# Tuning a helical minibinder against a ferredoxin-type protein

The target was a 4Fe-4S ferredoxin-type domain-containing protein from the TACK group of archaea, possibly represented by a single domain.

Target sequence: MGYKIHFFKELCDGCKVCERVCSTAHNSLVPKIKIVGELENFEAMVCVQCEKRSCVKVCDHGAIFIDEYSGSPIISQNLCTSCMKCVLACESSGLHFDSFKREIVVCDTCSQSFLCVLLCPNGALSKVILSKPTAATKSF

Starting binder: SKQEMIREMRELLRELRENIRLMKVVLRRARRLLAAYRQQGIEDEESHILREFHKLVIRNRREFRELYRETKRELREVLRQ

Here is the predicted structure of the unmutated complex.
């Protein structure tokens, strides 16, 4: 059963524990979820496994495909040129450039562990069941 | 360039230092949750995930400290040139 992250902005106080948990879990300095905003008005910049998949459509190198189980984008770093088109095209701002590793990163659900959800002290993040796949994702 | 390399090393050192410090906070929170699960006798998937995460934080913090020391030495050498 696949899950995605849901963000309850009303419960978020901007503590950024989720950012630190995520970066730590992936041995990285750049988290795959970013909290932006101030004064109790915060937004989560994280992949939401959208149906549009603009990231896949704008990639000229065939470097991005969708993992069937998680619904998360997978980026082939061998094919990726770090051109940033996918970062700019994502409507949820869920792809980020890691300037230290020189890679584009995106939430992979931590293999369905959702560590940021588990460790959020305010319950501002939850995991929700993915909708049934559309026929387009299963037609072959 | 030498100047760009120095700027990048200083930024990396700053980020490593902050992340190493914040990993202590993450460890303390993970340990509190693990203690609560053990006291309540909870042995579910979340407790297992949390135990594995705790091990991962310890390992990654050590690796970041090693990288910090290495980068600091490299920066000192570059500045002497």
């Amino acid at each position: 059963m696949g899950y995605k992250i849901h963000f309850f902005k009303e419960l978020c106080d901007g503590c950024k524990v989720c950012e630190r948990v995520c970066s730590t879990a992936h041995n990285s300095l750049v988290p795959k979820i970013k909290i932006v905003g101030e004064l109790e008005n915060f937004e989560a910049m994280v992949c939401v496994q959208c149906e549009k998949r603009s990231c896949v459509k704008v990639c000229d190198h065939g470097a991005i495909f969708i993992d069937e189980y998680s619904g998360s984008p997978i980026i082939s770093q061998n094919l990726c040129t770090s051109c940033m088109k996918c970062v700019l095209a994502c409507e949820s701002s869920g792809l980020h450039f890691d300037s230290f590793k020189r890679e584009i990163v995106v939430c992979d659900t931590c293999s369905q562990s959702f560590l940021c959800v588990l460790l959020c002290p305010n319950g501002a993040l939850s995991k929700v069941i993915l909708s049934k796949p559309t026929a387009a994702t299963k037609s072959f | 360039s030498k100047q760009e390399m120095i700027r990048e090393m200083r930024e990396l050192l700053r980020e490593l230092r902050e992340n190493i410090r914040l990993m202590k906070v993450v460890l303390r929170r993970a340990r509190r949750l693990l203690a609560a699960y053990r006291q309540q006798g909870i042995e579910d998937e979340e407790s297992h995930i949390l135990r594995e995460f705790h091990k991962l934080v310890i390992r990654n913090r050590r690796e970041f400290r090693e990288l910090y020391r290495e980068t600091k030495r490299e920066l000192r050498e570059v500045l002497r040139q």

The target's site combined helical residues, including R20, V21, T24, L115, L118 and L119, with loop residues such as N27, L29 and F100. The 81-residue binder met it with two helices. Each mutant was made from, and compared with, the best design so far, called the incumbent. All structures and effects came from computer prediction, not measurement.

## Mutant 1

With L33F and F64W swapped in, the binder ended up weaker in the prediction. On helix 1, L33 had only grazed target L118 and L119, whereas F33 packed against L119. On helix 2, W64 traded target S28 for S23 and hydrogen-bonded to N27, but binder L56 lost target A25. Neither substitution could be singled out, and both were dropped.

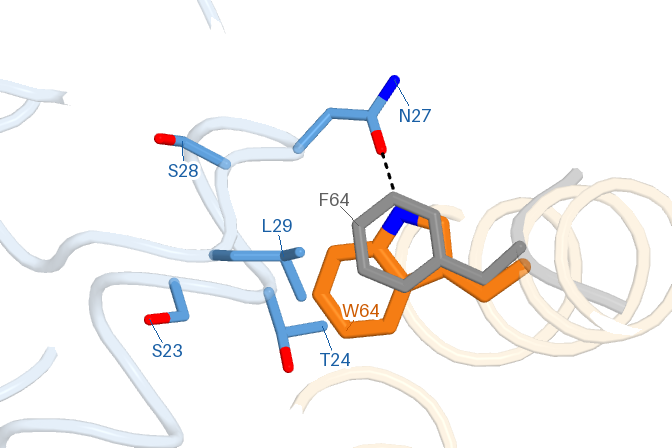
F64W near target S23, N27 and L29, with the old side chain gray, the new one orange and target residues blue. Dashes in these pictures mark polar contacts in a single prediction; the discussion ignores those that don't recur across predictions.

## Mutant 2

E8R and E11A seemed inconsequential for predicted binding. On helix 1, R8 replaced a salt bridge to target R102 with a nearby like charge, and A11 largely gave up the contact with target F100. Both original contacts therefore appeared dispensable. The incumbent stayed.

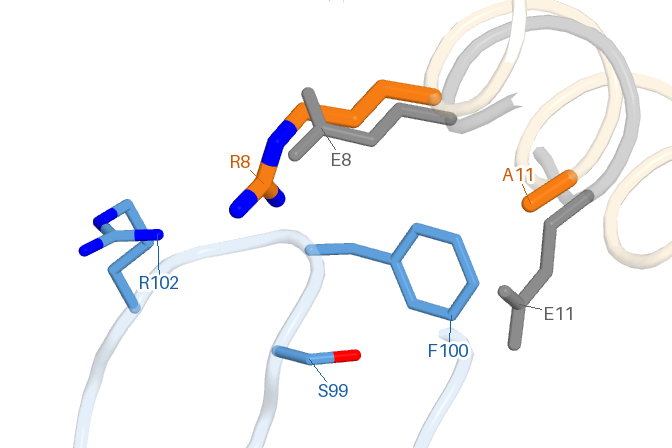
E8R and E11A near target F100 and R102.

## Mutant 3

After L12I and E63D, the complex was expected to form less readily. I12, on helix 1, still touched target F100, but the shorter D63, on helix 2, lost the hydrogen bond to target N27. Binder E8 and M23 also lost target R102 and T24, respectively, hinting at a wider shift. Neither substitution was kept.

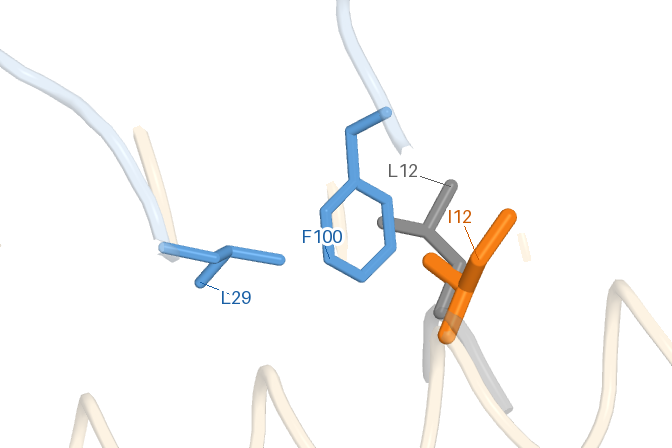
L12I near target L29 and F100.

## Mutant 4

As for E46I and F64W, the binder was predicted to bind about as well as before, leaving the incumbent in place. I46, on helix 2, packed against target L118 as glutamate had. W64 kept the loop contacts of phenylalanine, adding target S23 and a hydrogen bond to N27. Its tolerance here cast suspicion on L33F in mutant 1.

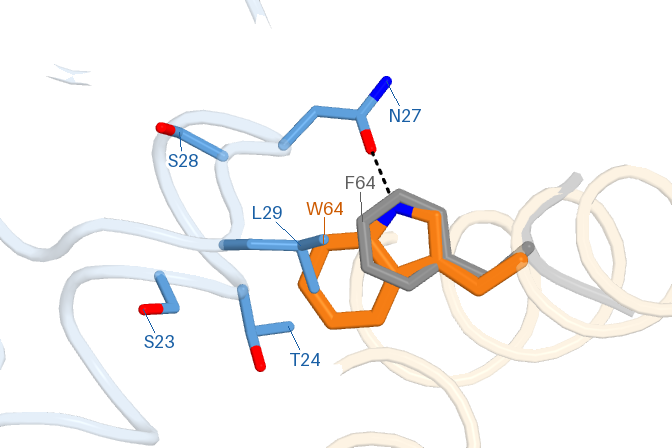
F64W near target S23, N27, S28 and L29.

## Mutant 5

Swapping in L12Y and E46Y gave modelled binding much like the incumbent's. Y12 reached target L29 as well as F100, while Y46 remained against target L118. Both positions apparently had room for a ring without needing one, and the pair was set aside.

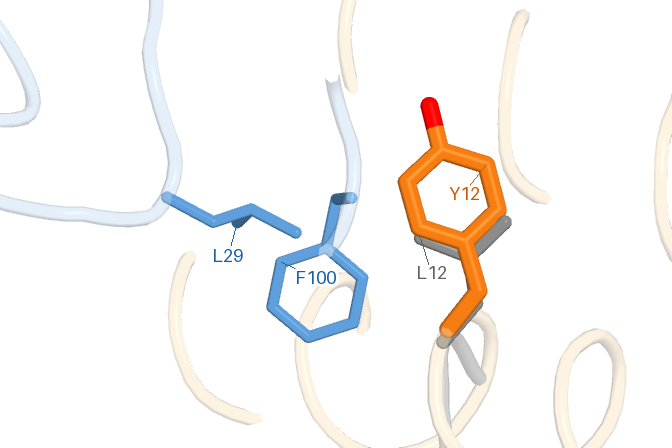
L12Y near target L29 and F100.

## Mutant 6

Placed in the incumbent, L22G and F53M seemed highly favorable to predicted binding. On helix 1, L22 had packed against target R20, which glycine scarcely touched. On helix 2, M53 kept target V21, L115 and L119 but released T24 and A25. New hydrogen bonds joined binder N19 to target S23, and binder R29 to the target's C120 backbone.

Glycine usually destabilizes a helix, but shedding bulk may have let the binder settle into a better fit. This mutant became the incumbent.

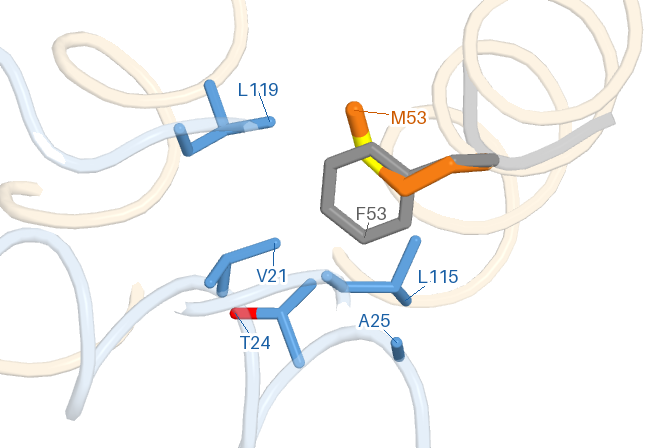
F53M near target V21, T24, A25, L115 and L119.

## Mutant 7

With N19F and L50W, the complex was predicted to form far less readily, and no reliable arrangement emerged. N19, on helix 1, had hydrogen-bonded to target R20 and S23, which a phenylalanine side chain cannot do. L50, on helix 2, had rested against target L118, where tryptophan may have been too bulky. Both substitutions were discarded.

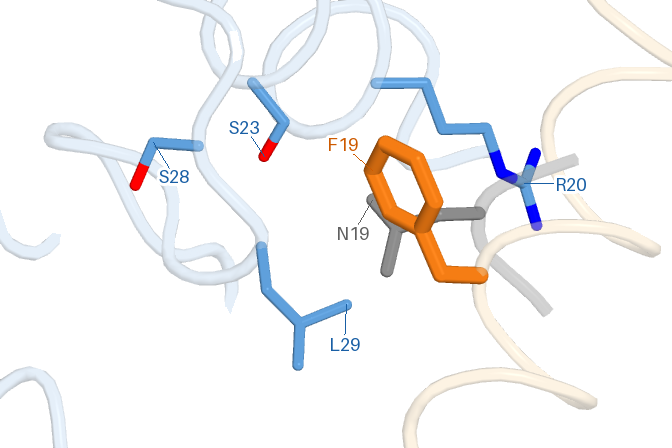
N19F near target R20, S23 and L29.

## Mutant 8

As for L12Q and M53Y, modelled binding ended up about the same. Polar Q12 still lay against target F100. Y53 recovered target T24 and A25 and hydrogen-bonded to the V21 backbone, while binder L50 regained target L119. The added contacts brought no clear advantage, so the incumbent stood.

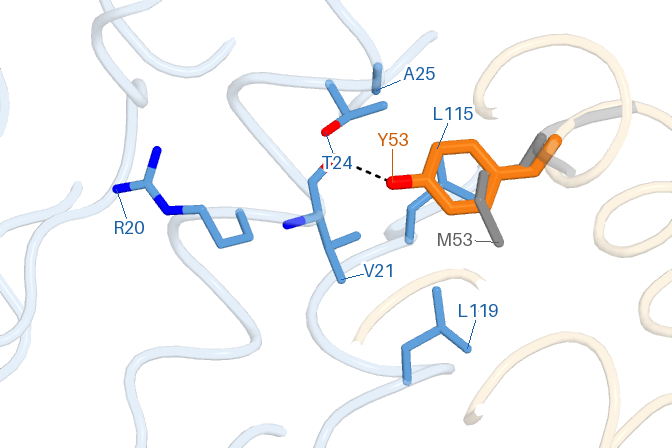
M53Y near target V21, T24, A25, L115 and L119.

## Mutant 9

Swapping in L16Y and E46L left a far weaker predicted binder, without a dependable placement. L16, on helix 1, had packed against target L29, and E46 against target L118. Since position 46 had accepted isoleucine and tyrosine, crowding by Y16 was the likelier explanation. Neither was retained.

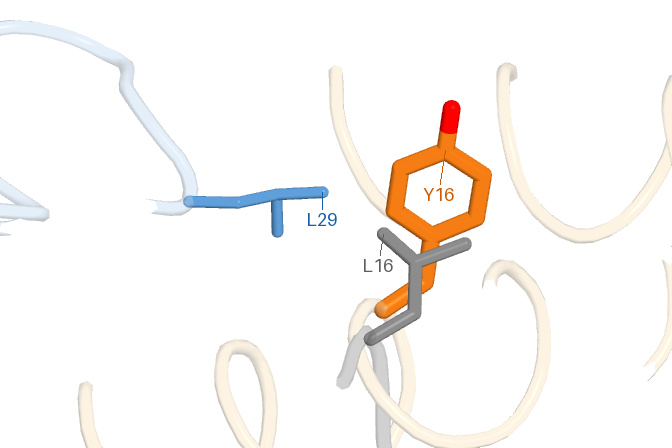
L16Y near target L29.

## Mutant 10

M53F and L56H seemed favorable to predicted binding, and produced a new incumbent. The restored F53 again reached target T24 and A25. On helix 2, L56 had merely brushed target A25, whereas H56 packed against T24 and hydrogen-bonded to its backbone and to N27. Histidine, which can donate and accept hydrogen bonds, plausibly suited this polar edge.

Binder N60 and E63 gave up their hydrogen bonds to those same partners. Meanwhile, binder N19 bonded to the target's L29 backbone, and binder L33 and L50 gained target L119. Because the improvement came with phenylalanine restored, methionine had probably not been essential in mutant 6.

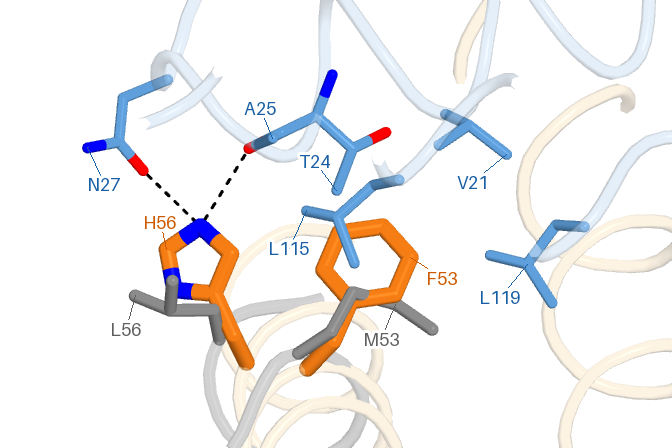
M53F and L56H near target V21, T24, A25, N27, L115 and L119.

## Mutant 11

After A30P and F64L, the complex was expected to form much less readily. P30 packed against target L119, which alanine had hardly reached, but the smaller L64 lost target L29. Binder N19 also lost its bonds to target S23 and L29, and binder M23 left target T24. Proline interrupts backbone hydrogen bonding and may have distorted helix 1. The incumbent remained.

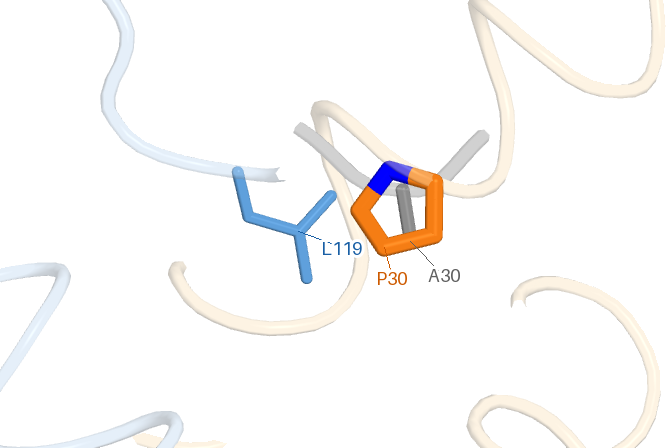
A30P near target L119.

## Mutant 12

As for G22K and R29K, predicted binding ended up far worse, with no trustworthy pose, and both were rejected. K22 put a long, positive side chain where glycine had sat near target R20. K29, also on helix 1, lacked the guanidinium group with which arginine had bonded to the backbone of target L119 and C120. Either could have been responsible.

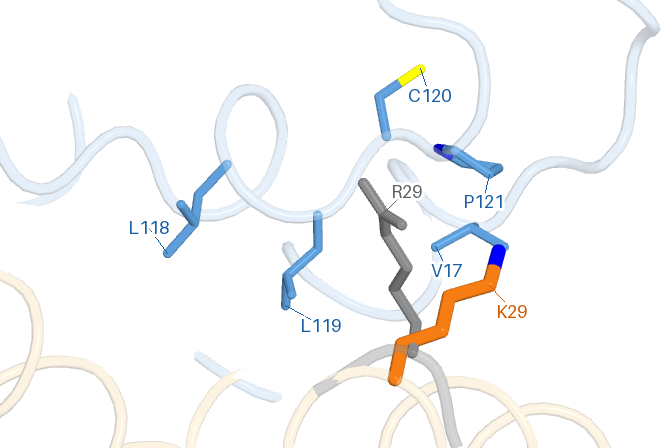
R29K near target L119, C120 and P121.

## Mutant 13

With E15I and E46V swapped in, the binder was predicted to bind much like the incumbent, which was retained. I15, on helix 1, kept target L29 and F100, and V46 kept target L118. Binder L33 gained target L118, while binder I49 lost target S113. Neither glutamate's charge appeared necessary.

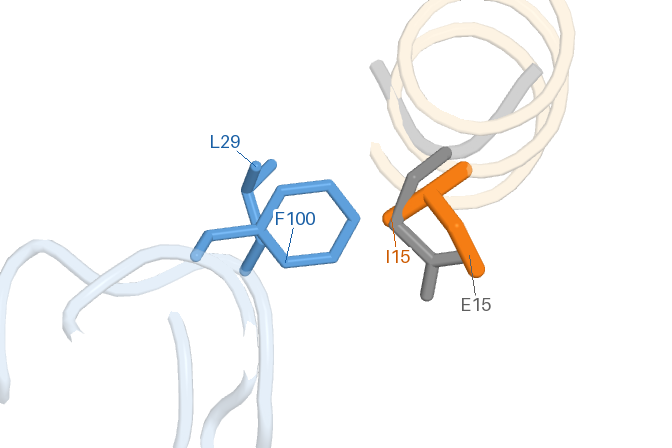
E15I near target L29 and F100.

## Mutant 14

L50W and F53Y seemed strongly unfavorable to modelled binding, yielding no credible complex, and were dropped. L50 had fitted against target L118 and L119, beside the hydrophobic patch covered by binder F53. Tyrosine at 53 had been tolerated earlier, while W50 had also appeared in mutant 7, suggesting that tryptophan was the obstacle.

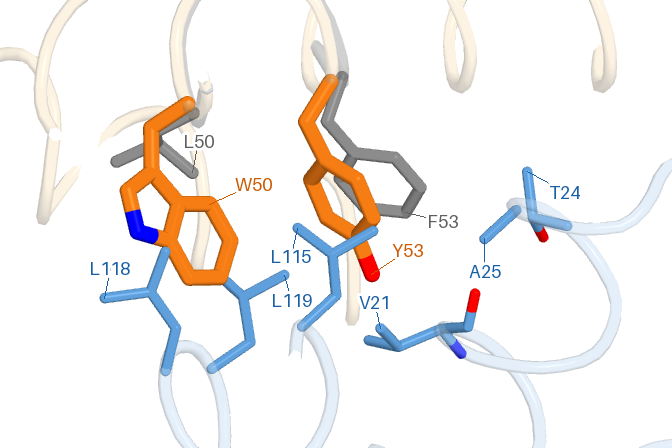
F53Y and L50W, overlaid on the earlier design's pose, near target V21, L115, L118 and L119.

## Mutant 15

With E8L and F53Y, the complex was expected to form about as readily, so the incumbent stayed. E8 had by then only skimmed target R102, and L8 made no lasting contact. Y53 exchanged packing against target T24 for a hydrogen bond to the V21 backbone. Its tolerance strengthened the case against W50.

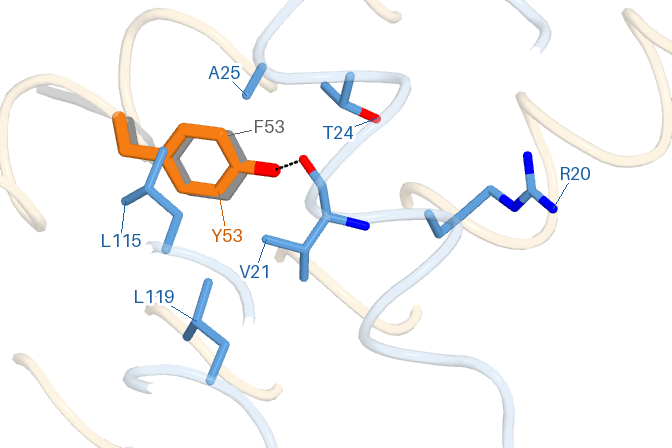
F53Y near target V21, T24, A25, L115 and L119.

## Mutant 16

As for L50F and V57I, the binder ended up binding far worse in the prediction, and neither was kept. F50 still met target L118 and L119, and I57, on helix 2, still met target T24. Binder H56 even gained target A25, and binder N60 bonded to target N27. The contacts did not explain the decline, although it echoed the other mutants with a ring at position 50.

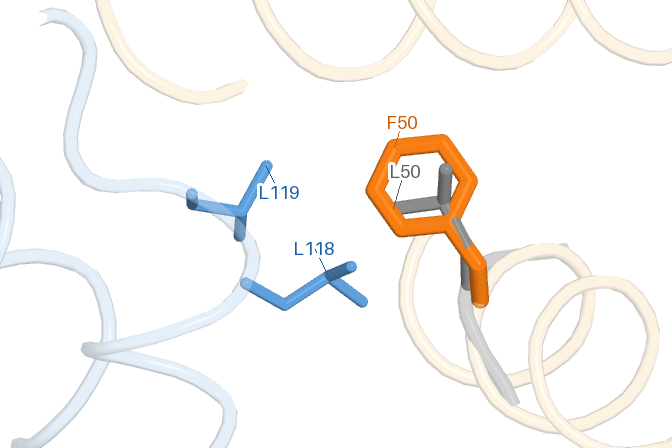
L50F near target L118 and L119.

## What the target wanted

Mutant 10 was the best design. It differed from the start only by L22G and L56H, yet was predicted to bind far better, with a confidently modelled interface.

Final binder: SKQEMIREMRELLRELRENIRGMKVVLRRARRLLAAYRQQGIEDEESHILREFHKHVIRNRREFRELYRETKRELREVLRQ

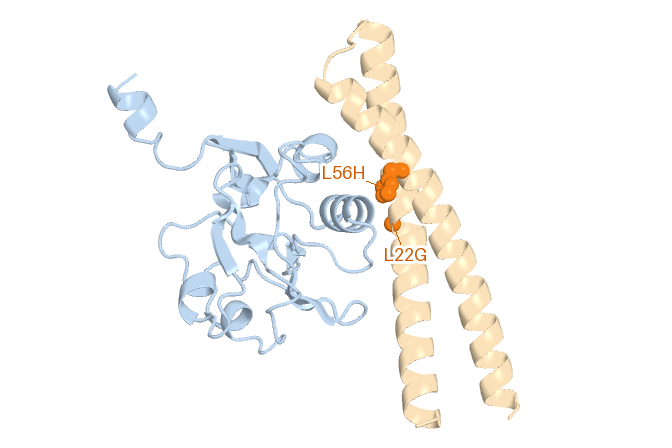
The final complex, with the target pale blue, the binder pale orange and side chains differing from the start as orange spheres.

The predictions favored a hydrophobic center, with binder F53 over target V21, L115 and L119, and binder L50 against target L118 and L119. Position 53 also accepted tyrosine or methionine. Around this center, they favored hydrogen-bonding side chains: binder N19 for target R20, S23 and L29, binder R29 for the backbone of target L119 and C120, and binder H56 for target T24 and N27. They also favored minimal bulk at binder position 22, leucine at 16 and an aromatic ring at 64. Positions 8, 11, 15 and 46 appeared permissive.

The binder changes to avoid, according to the predictions, were rings at 16, 19 or 50, lysine at 22 or 29, and proline at 30. Because substitutions were always made in pairs, these individual preferences remained inferences.